# A minibinder on the helical face of a Bacillus DUF6973 protein

The surface covered by the binder was mostly helical, with aromatic and aliphatic side chains lying among polar and charged ones, and it extended to the target's amino terminus. It belonged to a DUF6973 domain-containing protein from Bacillus, and the binder was a 93-residue miniprotein that met it chiefly with beta strands. Every structure and binding outcome described here was computed, not measured.

Target sequence: MNMAKAYYPSSTHNGKGDAFRHSYWNALMCKSIGCSNAKIVADNHERYNPGPQKEHDMDYYNNQKGRDMYQWRVHNGWSVSPQAMADNLRQDIRNGLLKYISYQYDSNGSLWWTNQ

Starting binder: MKYKATPLENDGDELIIFKVISIDDPSISFYLIVFTEDGLLPVNILFNKDKDKLESVESSIYDKETGKIKGKYILDDKIIKEYEISLKNITFE

Here is the predicted structure of the unmutated complex.
Amino acid sequence: MNMAKAYYPSSTHNGKGDAFRHSYWNALMCKSIGCSNAKIVADNHERYNPGPQKEHDMDYYNNQKGRDMYQWRVHNGWSVSPQAMADNLRQDIRNGLLKYISYQYDSNGSLWWTNQ
Amino acid sequence: MKYKATPLENDGDELIIFKVISIDDPSISFYLIVFTEDGLLPVNILFNKDKDKLESVESSIYDKETGKIKGKYILDDKIIKEYEISLKNITFE
């Protein structure tokens, strides 16, 4: 099951579901191929996917937060199962540790912390 | 060139990572990363040339109409090489 769609079914492009998806991809890649390799792949993915710079800034930020969360869990000896990492990222989003683009106050969109 | 792709153990529905090895020259291998959202995804390739060193990939484009992945990679920050891989030449296991 795609966890981003399950947890954030009303997410629009650039919304909180997008923040979850990008950070979660990176955490999963860190587990499978190491975080250095994950960063190369994630940066390449952004280069392929053209768009406004603020969207790339958001995605680069959230990608790094996913890798940071993975490394933090490893450092503390905590589980890095897909579910444990997804639960961590959902909490991070609730606590405002990731970014998303909101159109509530600016029709062109602006970067906000995920708890706002 | 013919390749064998084996999925790495993980990762549910969000992405699939394959370790791909050439049947014709087993010293050639790479990771193929397929993001599973919505079917329009370019694939990403990460070449593994040496045990301690991976080649950076500058671009990777999947052309759905031809079934080919095309891209460039950089050796030692200086030399750009081009690659093209046809999916029909990859056996997925």

In the starting model, binder L15 and I17 rested on target W25 and M29, respectively. Binder Y31 met target I33, while binder I33, F35, N44 and L46 gathered around target V41. Binder E37 formed a salt bridge with target R21.

A script chose the swaps, which always refer to binder positions. Each mutant was made from, and compared with, the working design, meaning the best one found up to that point.

## The central strands and their borders

Benchmarked against the starting design, the mutant with E9Y, I33A and S60Q ranked far lower for predicted binding. It could not be placed reliably on the target. Beforehand, binder E9 had lacked a steady partner and S60 had only grazed target Y48, whereas binder I33 had rested on target V41. Trimming that isoleucine to a methyl side chain plausibly removed hydrophobic support, although the swaps were not tested separately.

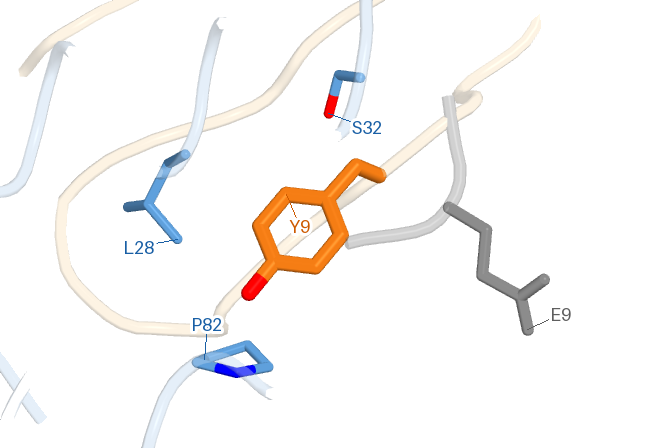
E9Y near target L28, S32 and P82, with the mutant laid onto the earlier pose; old side chains are gray, new ones orange and target residues blue. Each close-up shows one of several predicted models, with close polar atoms joined by dashes; a bond that most other predictions lack is treated as absent in the text.

The pair S60T and I61F appeared inconsequential for predicted binding. Binder T60 brushed target Y48 as serine had, and F61 lay against that ring as isoleucine had. The site seemed to accept either an aliphatic or an aromatic partner, and the starting sequence remained the working design.

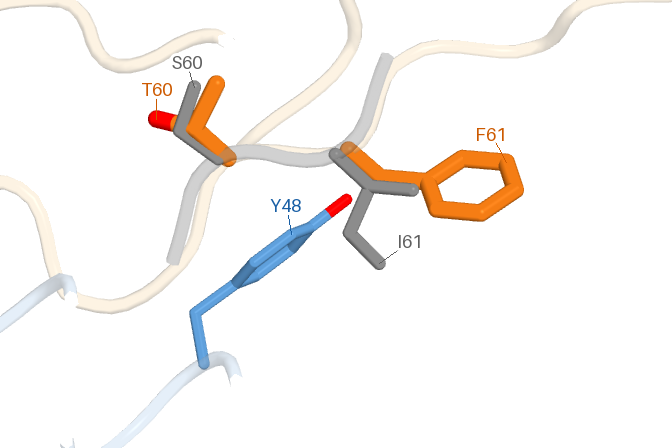
I61F and S60T beside target Y48.

The binder bearing E14Q and F35V was predicted to hold the target less well than the working design. Binder E14 had touched target Y24 and made hydrogen bonds to the target M3 backbone and, through its own backbone, to target W25. Q14 lay against target R21 and Y24 without those bonds. Binder F35 had spanned target W25, V41 and H45, but valine reached none steadily. Either loss could have outweighed a new contact between binder S59 and target Y48.

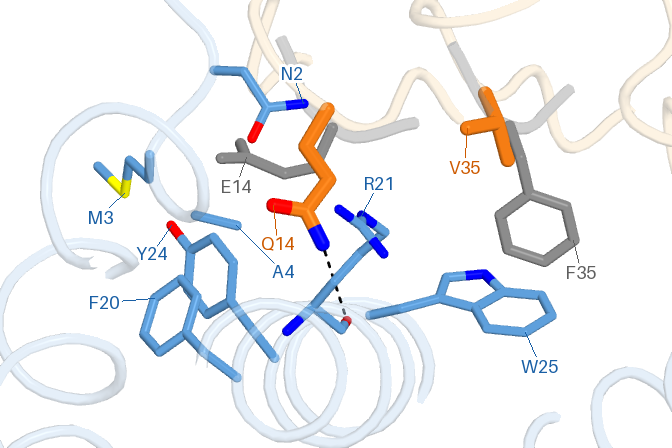
E14Q and F35V with target residues including M3, R21, Y24 and W25.

In terms of predicted binding, D11W with F35Q was a large step backward. Binder D11 had only skimmed target L28 and P82, and no dependable model showed where the tryptophan went. Exchanging the well-packed F35 ring for a polar amide was a likely cost, though the added bulk at position 11 may also have mattered.

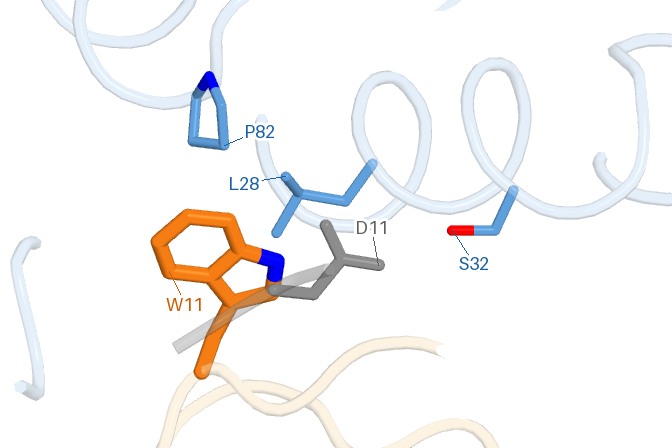
D11W near target L28, S32 and P82.

Set against the working design, the D13I and Y31M mutant ranked lower for computed binding. Binder D13, in a loop, had contacted target N2, and binder Y31 had covered target I33. The mutant's placement was uncertain, so the effect of a hydrophobic group beside asparagine could not be distinguished from that of losing an aromatic ring.

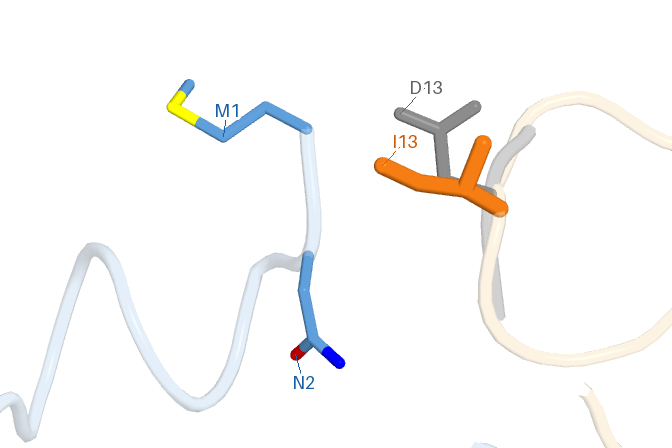
D13I beside target M1 and N2.

Together, L8V, I17A and F35H appeared strongly detrimental to predicted binding, and no trustworthy complex emerged. Binder L8 had made only glancing contact with target S32 and I33, but I17 had leaned on target M29 and F35 on target W25, V41 and H45. A much shorter side chain and a more polar ring probably covered this largely nonpolar patch less well.

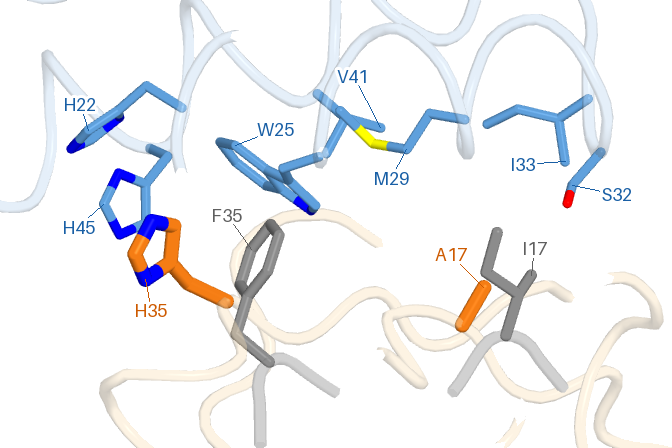
F35H and I17A among target residues including W25, M29, V41 and H45.

## The target's amino terminus and the flanks of its helices

The binder carrying D13E, D38S and L54E was expected to stick less well than the working design. Where D13 had simply touched target N2, the longer E13 contacted target M1 and N2 and hydrogen-bonded to their backbone. Binder position 38 had no steady partner either way, and position 54 lost a faint contact with target N37. These contacts did not readily explain the decline.

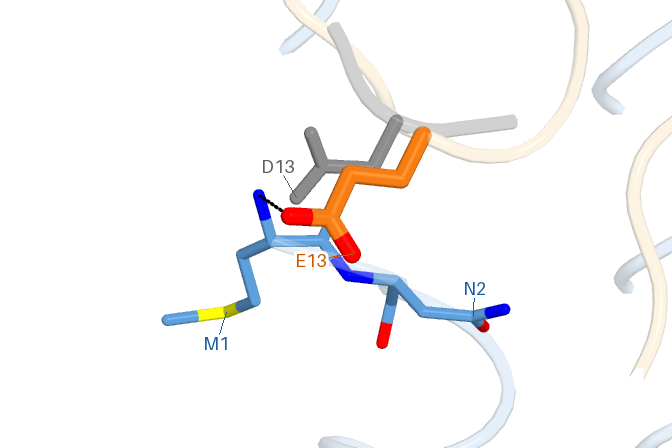
D13E beside target M1 and N2.

For modelled binding, E37P with L54I was a step backward, and the mutant had no well-defined position on the target. Proline could not reproduce the salt bridge from binder E37 to target R21, and it generally suits strands poorly. That seemed a likelier cause than the conservative swap at L54, which had scarcely reached target N37.

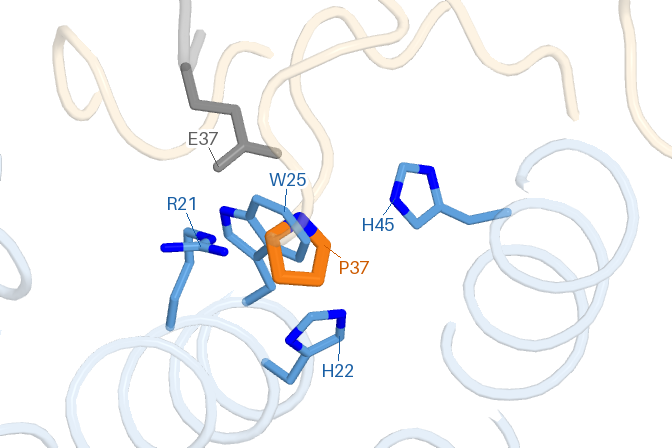
E37P near target R21, H22, W25 and H45, with the mutant laid onto the earlier pose.

Compared with the working design, the L46V and I61L mutant ranked lower for predicted binding. Binder L46 had nestled against target N37 and V41, and I61 against target Y48, but the new contacts could not be established. Since position 61 had tolerated phenylalanine, suspicion fell more on the shorter reach of V46.

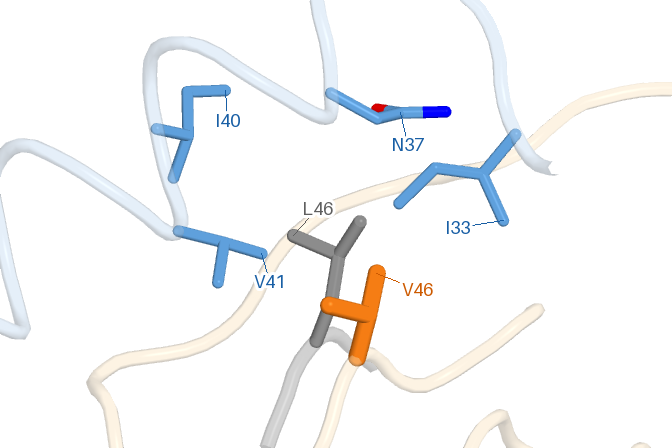
L46V near target I33, N37, I40 and V41.

The swaps N10S and L15N appeared detrimental to computed binding. Binder position 10, previously unengaged, now grazed target W25 and L28, and N15 still met W25 as leucine had. The binder shifted, bringing its D11 and I17 onto target W25 and its S59 onto target Y48. Meanwhile, target W25 lost its contact with binder F35 and its hydrogen bond to the E14 backbone. A polar amide may have been a poorer neighbor for the indole than leucine.

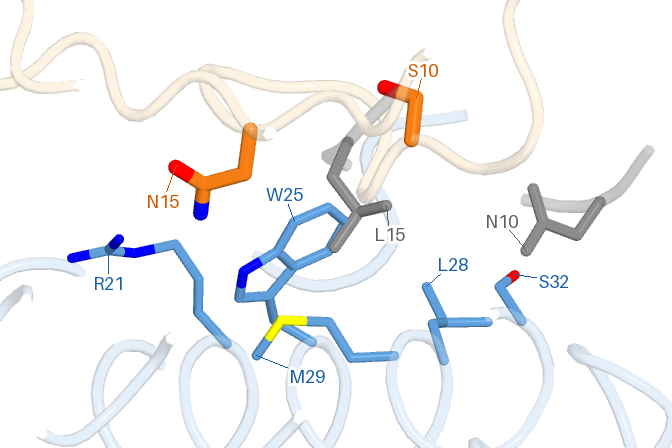
L15N and N10S with target R21, W25, L28, M29 and S32.

## Along the target helix that carries H45

The binder bearing E37D and P42S was predicted to stick far better than the working design, and it took over that role. Binder E37 had paired with target R21, whereas D37, in a shifted pose, lay against target H45 and hydrogen-bonded to it. Binder P42 had rested on target Y48, while S42 lightly touched target H45.

Farther away, binder L8 settled on target S32, and binder D11 met target N2 and bonded to the M3 backbone. The gain came despite D37 lying near the like charges of target D18 and E46, and despite loss of the bond from the binder's E14 backbone to target W25. The pair may have allowed a better seating of the whole sheet, but neither swap could be credited alone.

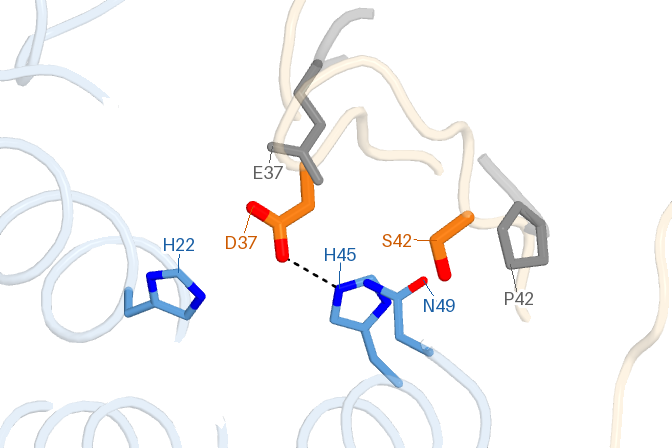
E37D and P42S near target H22, H45 and N49, with the old binder laid onto the new pose.

In terms of predicted binding, the combination of D50G, S56P and E58D was an improvement, and all three swaps joined the working design. Binder P56 sat against target I40, which serine had only brushed, suggesting a useful nonpolar fit for the proline ring. Position 50 had no steady contact before or after. Binder D58 merely skimmed target N44 and Y48, giving up the bond from the E58 backbone to target N44. Elsewhere, binder L40 reached target N49 and binder S42 hydrogen-bonded to target H45, although D37 also drew near the like-charged target D59.

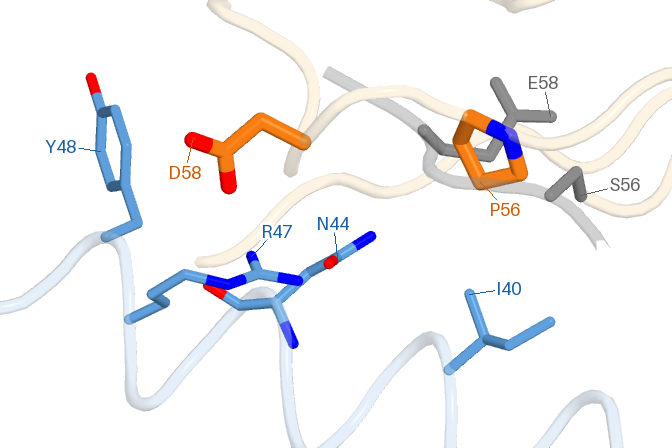
E58D and S56P near target I40, N44, R47 and Y48, with the old binder laid onto the new pose.

Benchmarked against this new working design, the Y31I, F35I and S59T mutant ranked lower for predicted binding. Binder I31 still met target I33, I35 still met target W25 and H45, and T59 firmed up a light contact with target Y48. However, binder L8 left target S32 and binder D11 left target N2 and M3, while new salt bridges joined binder D13 and E14 to target K5 and R21. The flat rings may have seated the sheet in a way that branched side chains did not.

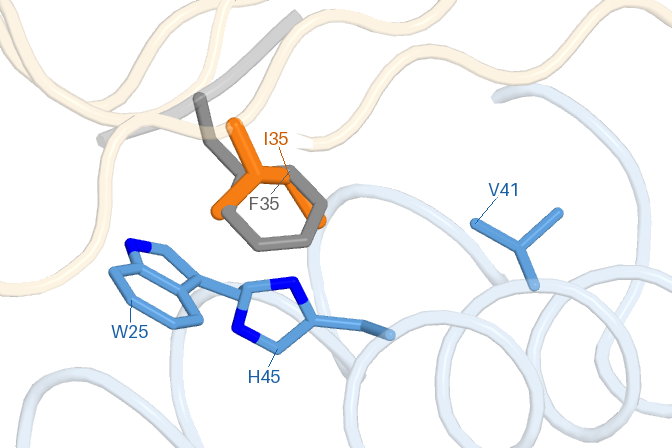
F35I with target W25, V41 and H45.

## The target surface from S32 to V41

The pair L8N and P56K appeared highly detrimental to modelled binding. Binder N8 traded leucine's packing against target S32 for a hydrogen bond, and K56 gave up target I40 for a glancing touch on target N37. Binder D11 also lost its bond to the target M3 backbone, and binder E14 its salt bridge with target K5. New polar links, including those from binder D11 and D13 to target N2, apparently failed to compensate.

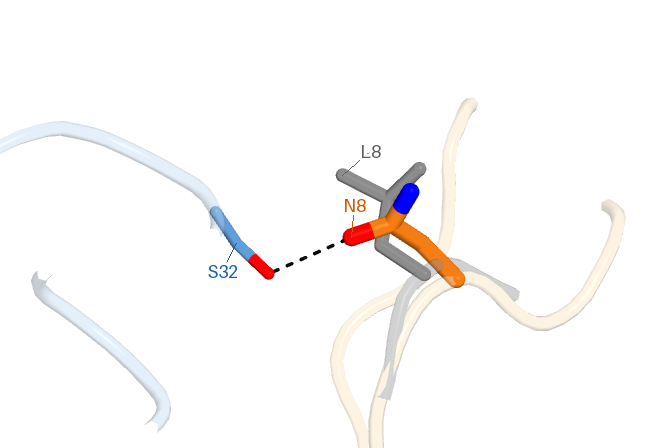
L8N beside target S32.

The binder with L8G, L46F and I61V was predicted to grip the target less well than the working design. Glycine abandoned target S32, F46 added target I33 to leucine's partners N37 and V41, and binder position 61 was by now disengaged with either side chain. The links from binder D11 to target M3 and from binder E14 to target K5 vanished again, hinting that L8 helped hold that part of the binder in place.

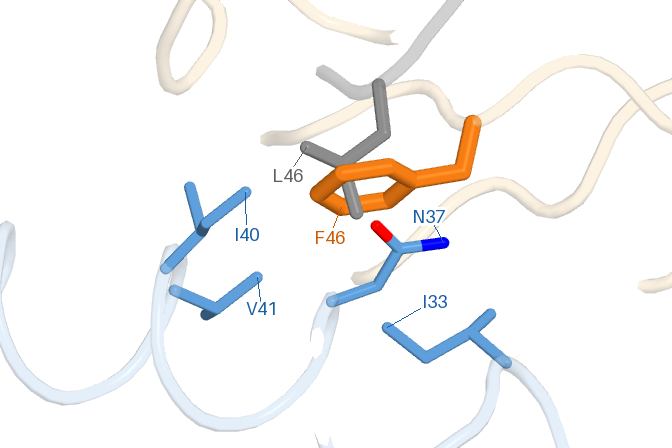
L46F among target I33, N37, I40 and V41.

## The target's histidines and their acidic neighbors

For computed binding, D37E with S59V was a step back from the working design. In that design, binder D37 had a salt bridge with target R21, hydrogen-bonded to target H22 and H45, and pressed against H45. Glutamate kept the hydrogen bonds but lost the bridge and the packing. Binder V59 engaged target N44 and Y48 more fully than serine, yet binder L8 and L40 left target S32 and N49. The shorter acid seemed the better fit, although valine could have shared the blame.

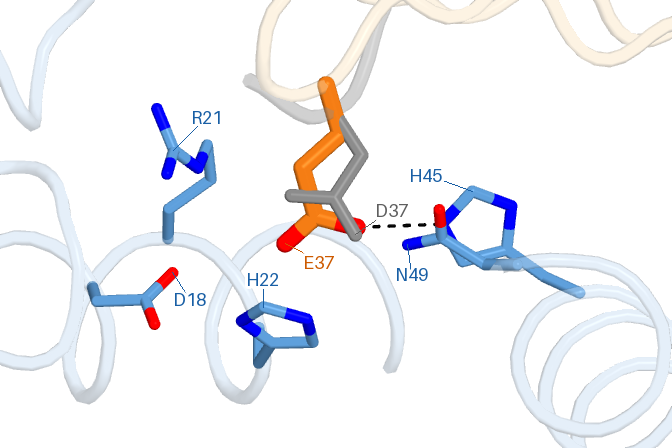
D37E among target D18, R21, H22, H45 and N49.

Relative to the working design, the D37R, L40S and N44L mutant ranked far lower for predicted binding. A positive charge might have suited target D18, E46 and D59, but binder R37 only grazed target H13, H22 and W25, and the aspartate's bonds were gone. Its length, or repulsion from target R21, may have interfered. Binder S40 lost target N49, while L44 kept target V41 and added H45. Binder D11 also lost its hydrogen bonds to target M3 and W25.

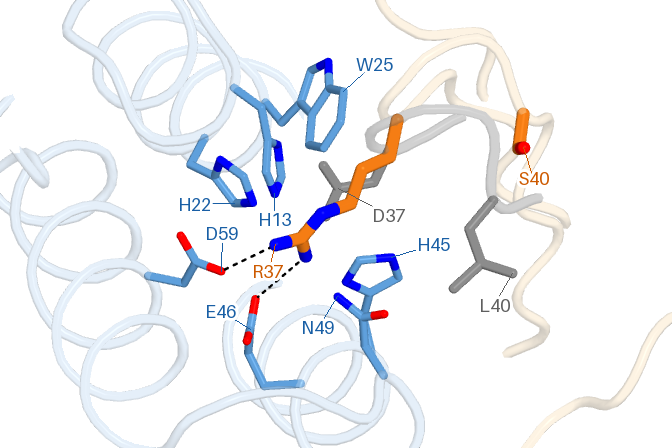
D37R and L40S with target residues including H22, H45, E46, N49 and D59.

## The hydrophobic patch around target W25, M29 and V41

The swaps L15M and L46Y appeared severely detrimental to predicted binding. Binder M15 retained leucine's contacts with target W25 and L28. Binder Y46 stayed on target V41 but left target N37 and hydrogen-bonded to target N44. Although binder F35 gained target M29 and V41, binder L40 lost target N49 and binder S42 lost its bond to target H45. The bulkier tyrosine may have disturbed the fit, but methionine was not ruled out.

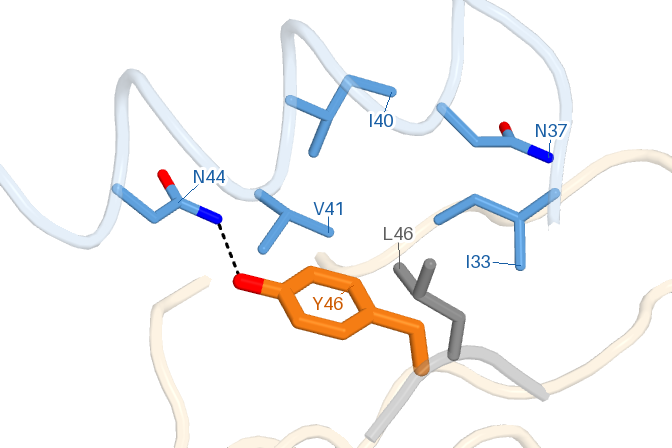
L46Y among target I33, N37, I40, V41 and N44.

The binder bearing I17T and L40F was expected to stick far less well than the working design. Binder T17 kept target S32 but lost M29, and F40, despite its size, found no steady replacement for leucine's contact with target N49. Binder L15 and I33 picked up target M29, while binder D11 lost links to target N2, M3 and W25. Both swaps removed local packing, so either could have contributed.

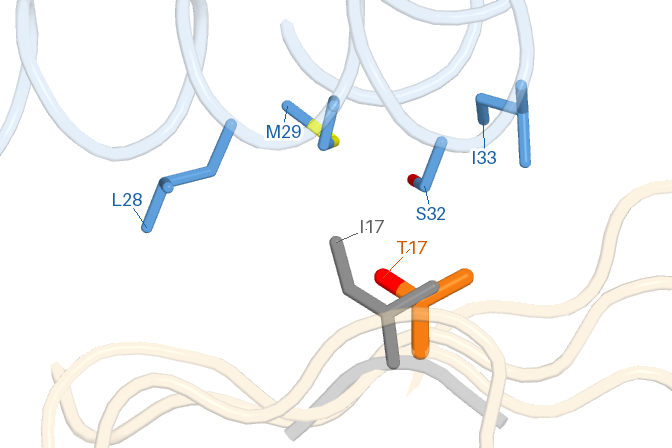
I17T near target L28, M29, S32 and I33.

## The interface as a whole

The best design overall carried E37D, P42S, D50G, S56P and E58D. It ranked far above the start for predicted binding, and its interface was modelled with confidence.

Final binder: MKYKATPLENDGDELIIFKVISIDDPSISFYLIVFTDDGLLSVNILFNKGKDKLEPVDSSIYDKETGKIKGKYILDDKIIKEYEISLKNITFE

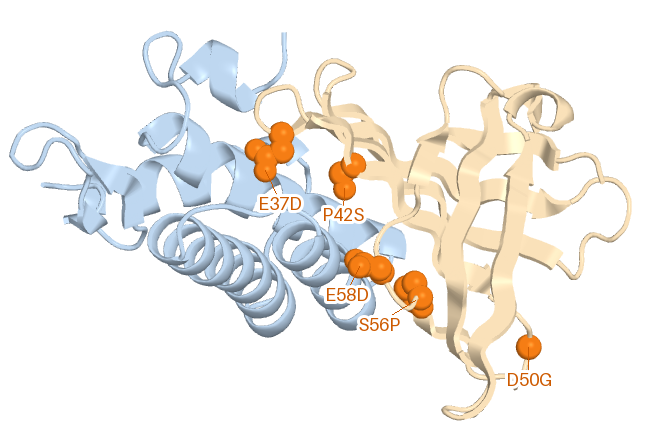
The final complex, with the target pale blue, the binder pale orange and side chains that differ from the start as orange spheres.

Because every mutant combined swaps, preferences at single positions remained inferences. The predictions favored a hydrophobic center, with binder L15 and I17 over target W25, L28 and M29, aromatic Y31 on target I33, and F35 against target W25 and H45. Binder I33 and L46 covered target V41. Around this center, they favored medium-sized nonpolar groups, with binder L8 on target S32, L40 on target N49 and P56 on target I40.

The favored polar contacts came from a short acid at binder position 37, facing target R21, H22 and H45, and a small hydroxyl at position 42, also bonding to target H45. Binder D11 and E14 secured the target's amino-terminal region.

The predictions disfavored mutants that shrank the central side chains or made them polar, replaced the rings at binder positions 31 and 35, or put proline or arginine at 37. Both smaller and larger replacements for binder L40 and L46 accompanied losses. Added bulk or a new hydrogen bond was no assurance of better predicted binding, particularly when established contacts elsewhere gave way.